User: What is the target, and where does the nanobody sit on it?

Target sequence: MSDMKLNHDCVRDFLLDIEENQKLGYAYGSEDIGRHLLQYTDEEIIYSIQQLSQANLINATAIYSMDLIGSYVISGITWDGNKFLDGVRDQDKWSKIKDVTKSGSMFALKATVTAMISHSF

Starting nanobody: QLQLVESGGGLVQAGGSLRLSCTASGSTYSMGWFRQGPGKEREFVASISRSGRTTYYVDSVKGRFTISRDNAKNTLYLQMNSLKSEDTAVYYCAAVSYLGGRRIYHWGKGTRVTVSS

A model of the two together, with the target as the first chain:
Amino acid sequence: MSDMKLNHDCVRDFLLDIEENQKLGYAYGSEDIGRHLLQYTDEEIIYSIQQLSQANLINATAIYSMDLIGSYVISGITWDGNKFLDGVRDQDKWSKIKDVTKSGSMFALKATVTAMISHSF
Amino acid sequence: QLQLVESGGGLVQAGGSLRLSCTASGSTYSMGWFRQGPGKEREFVASISRSGRTTYYVDSVKGRFTISRDNAKNTLYLQMNSLKSEDTAVYYCAAVSYLGGRRIYHWGKGTRVTVSS
């Protein structure tokens, strides 16, 4: 399997899409996001969900087809996920975060955002 | 089945403007524009949410292109200003659906834009 690289813009746009479009009491899933975010591939969207879930920034449940993950249902953004989203919402801050993040991993991105929030200058 | 029909393409000099339209046969969620230049792969240009409130642009067109929609007419627009020769391409209207977990793009037939110097 080729190495997957996290698309940082997809992560941010994904969270913004959930915030804008998820409504209380309605199901929301990776396919809804795919219909909204035409610019990203299925692989980019699914990888972003996996990484955000592993980082405890969203709650997502995998839906299997023939023992493979075919889609996700998003339960919501976690407390830490909302804190992260507030840190990346502003476009100028987002550009800086991308510039200073040293690797493409979700761990590095989360650490950078956390540091930027803690140094509210 | 969702059908998308583009119009508004043509020949224009660099620095000029064009407005593309795309009429959908039914209501959609987000819609967008892709383009395919000579010898290149199809690339994303812009998209807009169903409400019209959220837009995305590829960096090369930011500030020059504006996407909009009129839901009463099921019509998507792309206003292209300050056109450059590298904008020469066939422009495709797009929407996405899913069938059995498989992502499916719905494409129009395309409308040709040629930017001369």

Expert: The target is a DUF2513 domain-containing protein from Lactococcus. The site centers on a helix bearing target E31, G34, R35 and H36, the following loop from L37 to T41, and D42 just beyond. Numbering is sequential along each chain, without an antibody scheme. All structures here are predicted, and the outcomes are computed from them rather than measured.

User: How does M31I/R50K/V96A fare? Binder M31 grazes target L38, R50 has no stable contact, and V96 rests against target R35 and L38.

Expert: It comes out ahead in the prediction and becomes the parent sequence. I31 still grazes target L38, K50 stays unengaged, and A96 lightly meets target G34, R35 and L38. Alanine may ease crowding, but no single mutation can be credited.

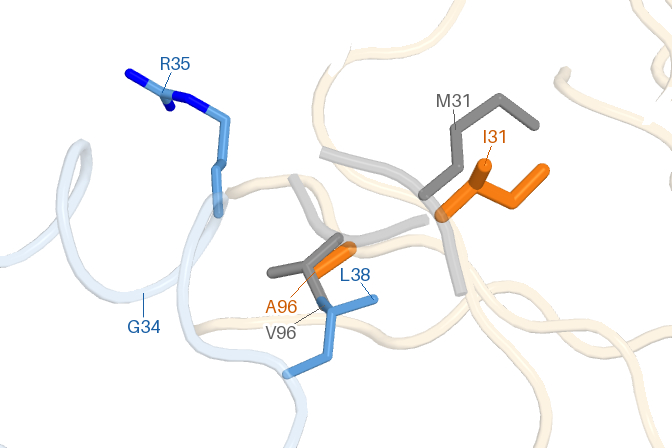
V96A and M31I near target G34, R35 and L38, with old side chains gray, new ones orange and target residues blue. In every panel, a dashed line is a polar contact in that particular model; some don't hold up in repeat predictions, and the text doesn't count them.

User: What about R53Y in CDR2, where the arginine just reaches target E20?

Expert: The prediction is about level, so the parent sequence stays. Tyrosine also only brushes target E20, suggesting that the charge contributes little here.

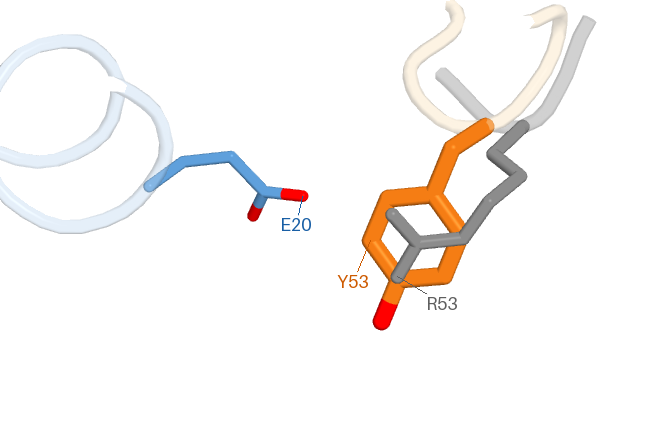
R53Y beside target E20.

User: And Y29F/G32P/A96S? Binder Y29 lies against target R35, while G32 and A96 skim target L38.

Expert: This mutant falls far behind, with no reliable placement on the target. Proline could distort the strand carrying position 32, though the other mutations may contribute.

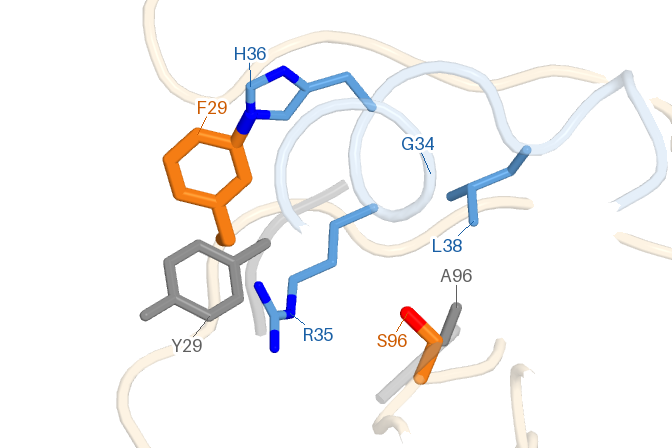
A96S and Y29F with target G34, R35, H36 and L38.

User: In CDR3, Y98 covers target E31, G34 and R35. What does Y98R do?

Expert: It comes out behind. Arginine hydrogen-bonds to the backbone of target S30, which apparently does not make up for losing a flat ring against the helix.

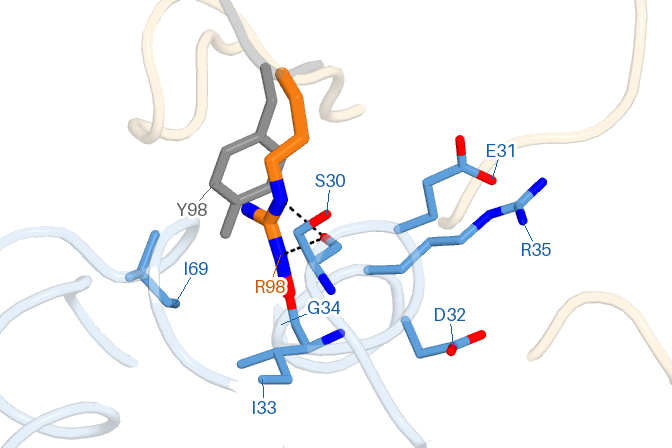
Y98R near target S30, E31, G34 and R35.

User: What of G32M/R53Y/Y98W? Binder G32 and R53 lightly touch target L38 and E20 respectively, and Y98 lies on the helix.

Expert: The prediction puts it far behind and finds no dependable pose. R53Y alone changes little, so the added bulk at 32 or 98 is the likelier cause.

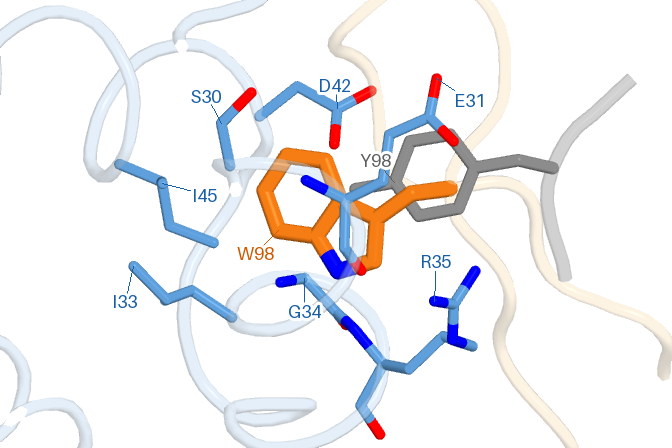
Y98W overlaid on the parent pose, near target E31, G34, R35 and D42.

User: How about A96D/R102G? Binder A96 sits lightly by target G34, R35 and L38, and R102 has no regular partner.

Expert: It trails by a wide margin, and its position is uncertain. Burying aspartate near a leucine could be costly, or glycine could loosen CDR3.

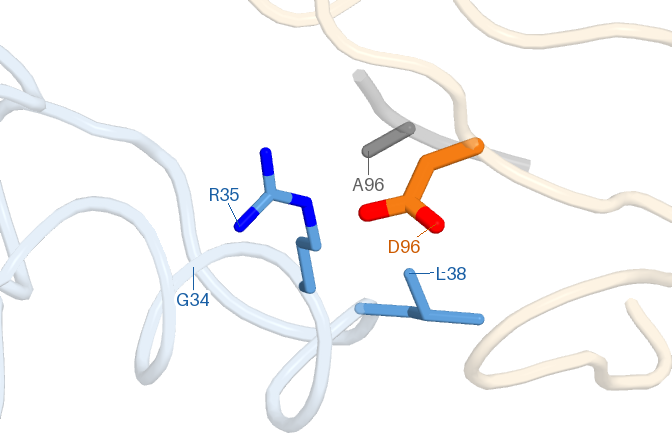
A96D with target G34, R35 and L38.

User: And I31M/R102L, where I31 grazes target L38 and R102 makes no lasting contact?

Expert: It lands far behind. M31 still grazes target L38 and L102 finds no partner, so the contacts do not explain the drop.

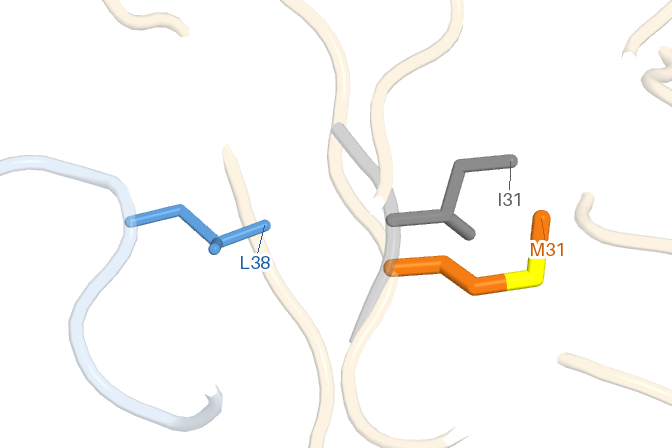
I31M beside target L38.

User: What happens with Y98S/R102Y/Y105N? Binder Y98 covers the helix, R102 is free, and Y105 leans on target L38 and hydrogen-bonds to its backbone.

Expert: The mutant comes out far behind, without a credible pose. Replacing aromatic rings at 98 and 105 with small polar groups probably removes useful packing, though the effects cannot be separated.

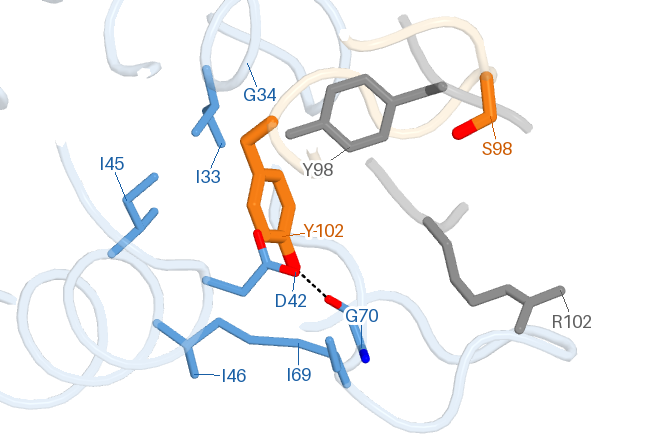
Y98S and R102Y near target G34, D42, I45 and I69.

User: Binder R103 hydrogen-bonds to the backbone of target G34, L37 and Y40 and forms a salt bridge with target D42. How does R103I do?

Expert: This mutation alone leaves the design far behind, with no trustworthy placement. Arginine can donate hydrogen bonds to carbonyls exposed at a helix end while pairing with an acid. Isoleucine does neither, which suggests that R103 is an anchor.

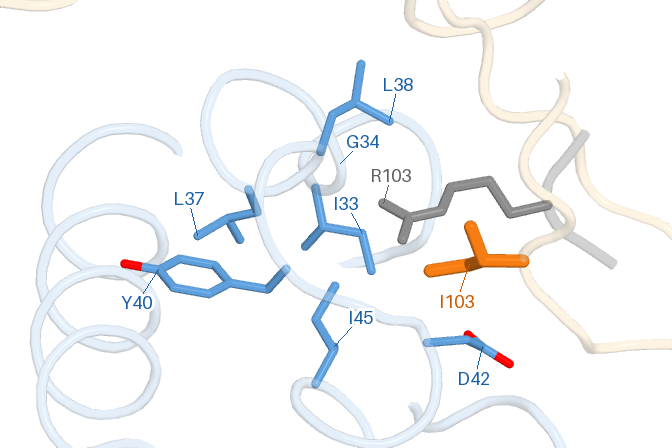
R103I among target G34, L37, Y40 and D42.

User: What about S30D in CDR1, where the serine rests against target H36?

Expert: It falls behind. D30 touches target R35 and hydrogen-bonds to target H36, whose backbone also gains a bond from binder S47. However, binder Y29 loses its packing with target R35, and binder R103 with target G34. Those losses may outweigh the gains.

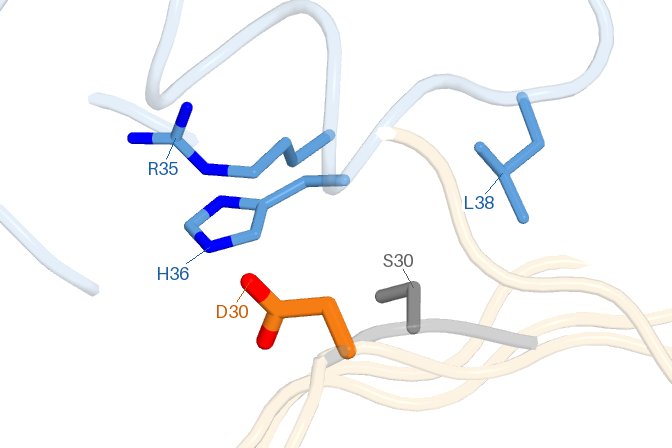
S30D with target R35, H36 and L38.

User: And G32R/Y98V, changing the glycine by target L38 and the ring over the helix?

Expert: The prediction places it far behind and leaves the pose unresolved. Arginine may not fit at 32, and valine may cover too little of the helix.

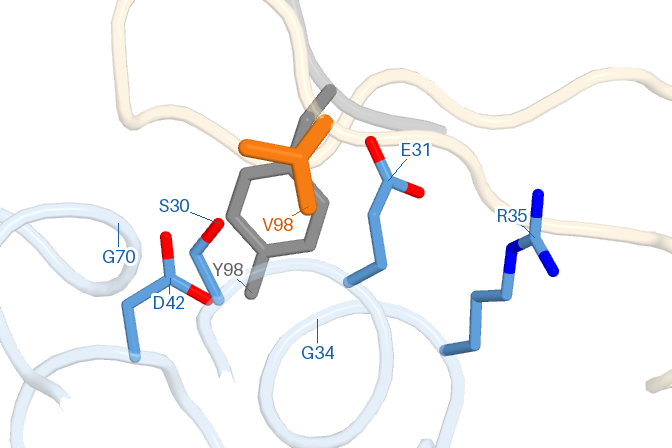
Y98V near target E31, G34, R35 and D42.

User: How does S30T/G32H/Y105A compare? Binder S30 meets target H36, while G32 grazes target L38 and Y105 sits against it.

Expert: It is far behind, with no convincing arrangement. Histidine could crowd target L38 while alanine leaves it less covered, but neither effect is isolated.

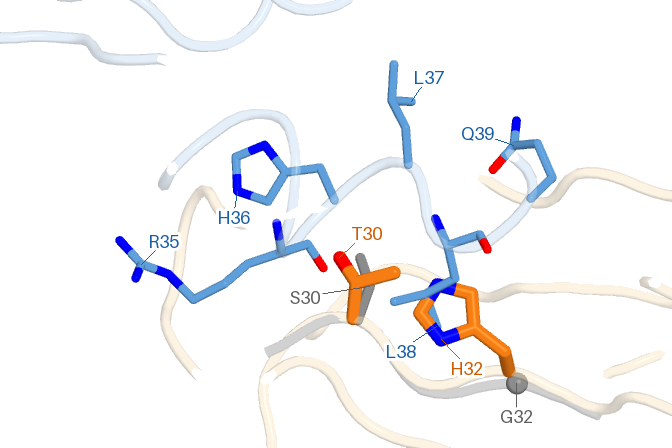
S30T and G32H overlaid on the parent pose, near target H36, L37 and L38.

User: What of G32R/Y98R, where the old residues adjoin target L38 and the helix?

Expert: This pair comes out far behind and has no reliable pose. Y98R alone costs less, so arginine at 32 probably adds harm, perhaps by putting bulk and charge beside target L38.

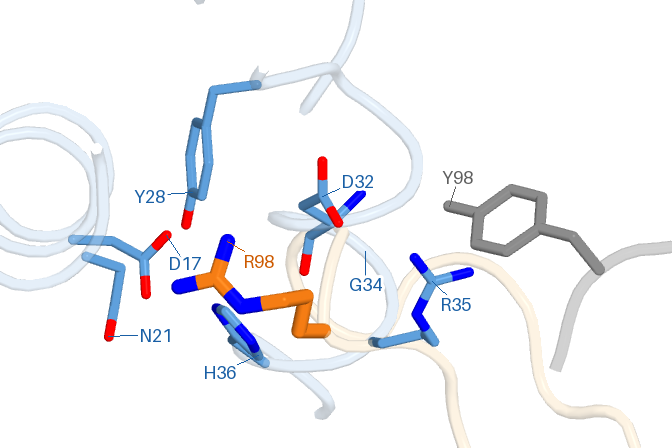
Y98R overlaid on the parent pose, near target G34, R35 and H36.

User: And Y29N/R103N? Binder Y29 contacts target R35, and R103 engages the target backbone and D42.

Expert: It drops far behind, and its placement is unclear. Asparagine lacks arginine's reach and charge, so losing R103 could suffice, as with R103I. The share due to Y29N is unknown.

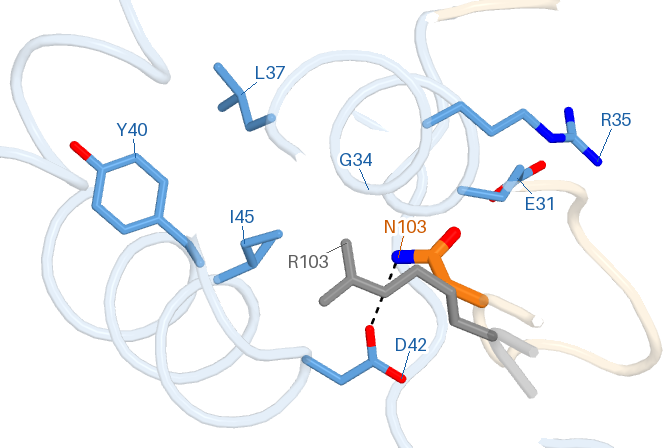
R103N among target G34, L37, Y40 and D42.

User: What about Y56E/A96V/G101E? Binder Y56 lies against target D13, L37 and Q39, A96 skims the helix end, and G101 brushes target E31.

Expert: The mutant trails badly, with no settled pose. The new glutamates may be repelled by target D13 and E31, and losing the ring or restoring valine could also matter.

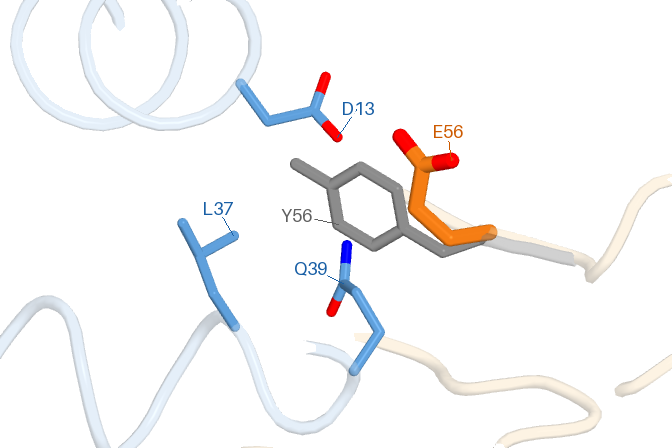
Y56E overlaid on the parent pose, with target D13, L37 and Q39.

User: How does R53Y/Y98R/R102H fare? Binder R53 grazes target E20, Y98 covers the helix, and R102 lacks a consistent contact.

Expert: It comes out far behind. Y53 loses touch with the target, R98 forms a salt bridge with target E31, H102 brushes target I69, and binder S51 hydrogen-bonds to target E20. New polar contacts again seem a poor substitute for Y98, although the other mutations may deepen the loss.

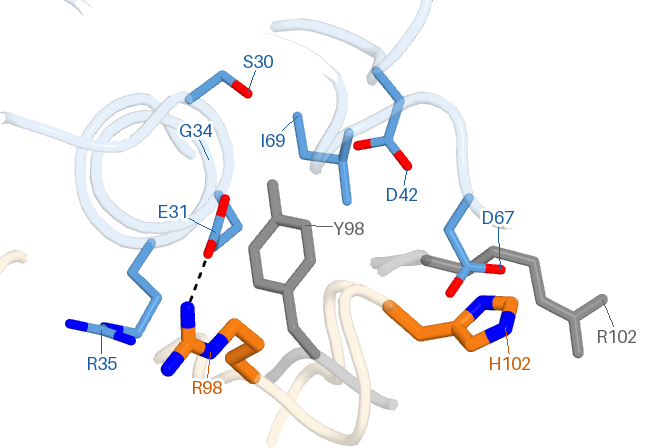
Y98R and R102H near target E31, G34 and I69.

User: And S30Y/G101R? Binder S30 rests on target H36, and G101 just reaches target E31.

Expert: It runs about even, and the parent sequence is kept. Y30 stays against target H36 and hydrogen-bonds to target D17 and N21, R101 meets target G70, and binder Y98 bonds to target D42. Binder Y29 loses its contact with target R35, which may offset these additions.

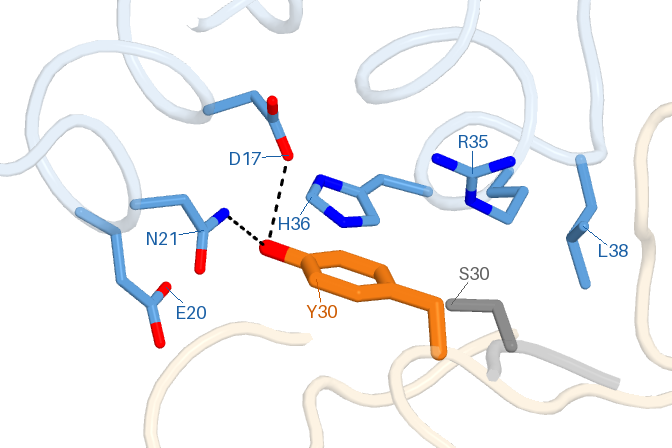
S30Y with target D17, N21, R35 and H36.

User: What does L99I/Y105F do? Binder L99 has no stable contact, and Y105 lies against target L38 and bonds to its backbone.

Expert: It moves ahead in the prediction and becomes the parent sequence. I99 stays off the target, while F105 keeps the packing with target L38 without the hydrogen bond. The ring seems to matter more than the hydroxyl, though either mutation could supply the gain.

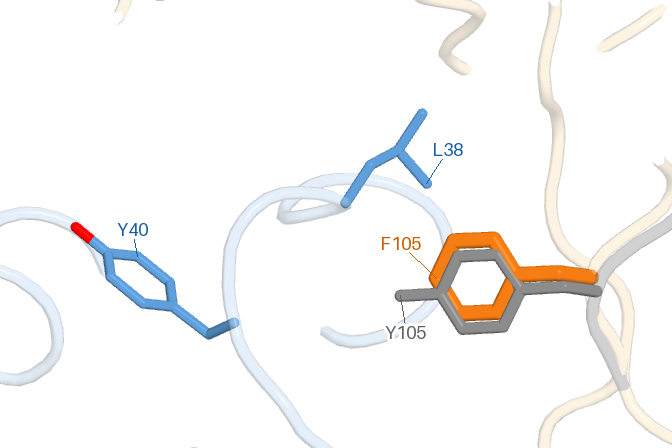
Y105F beside target L38 and Y40.

User: How about Y29D, where the tyrosine lies against target R35?

Expert: This mutant comes out ahead and is carried forward. D29 forms a salt bridge with target R35 and a hydrogen bond with target H36. A short acidic side chain likely complements this basic patch better than a ring does.

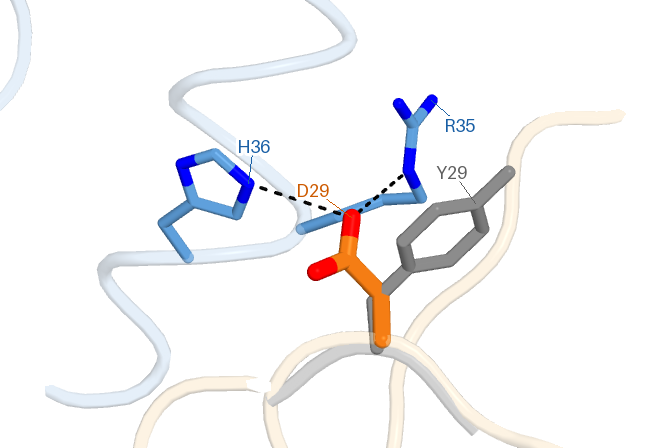
Y29D with target R35 and H36.

User: Which design is best overall?

Expert: The one carrying Y29D/M31I/R50K/V96A/L99I/Y105F, which comes out far ahead of the start and has a confidently predicted interface.

Its sequence is: QLQLVESGGGLVQAGGSLRLSCTASGSTDSIGWFRQGPGKEREFVASISKSGRTTYYVDSVKGRFTISRDNAKNTLYLQMNSLKSEDTAVYYCAAASYIGGRRIFHWGKGTRVTVSS

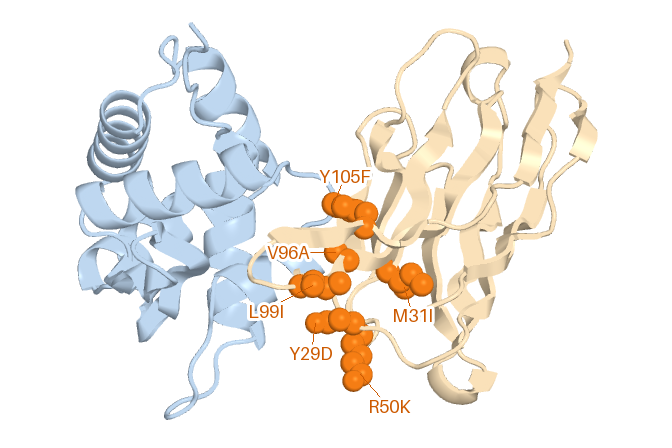
The whole final complex, with the target pale blue, the binder pale orange and side chains that differ from the start as orange spheres.

User: What does this target want from a binder?

Expert: The predictions favor arginine at binder position 103, reaching target D42 and the backbone around the helix end, with tyrosine at 98 over the helix and aspartate at 29 facing target R35 and H36. Aromatic side chains suit the target's loop: binder F34, F44 and F105 surround target L38, and binder Y56 lies against target D13, L37 and Q39.

They disfavor replacing binder R103 or Y98, and an aspartate that helps at 29 hurts at 30. Keeping binder G32, A96 and R102 also looks prudent, as does avoiding acids opposite target D13 and E31, though that evidence comes only from combined mutations. Extra hydrogen bonds do not reliably improve predicted binding when existing packing is lost.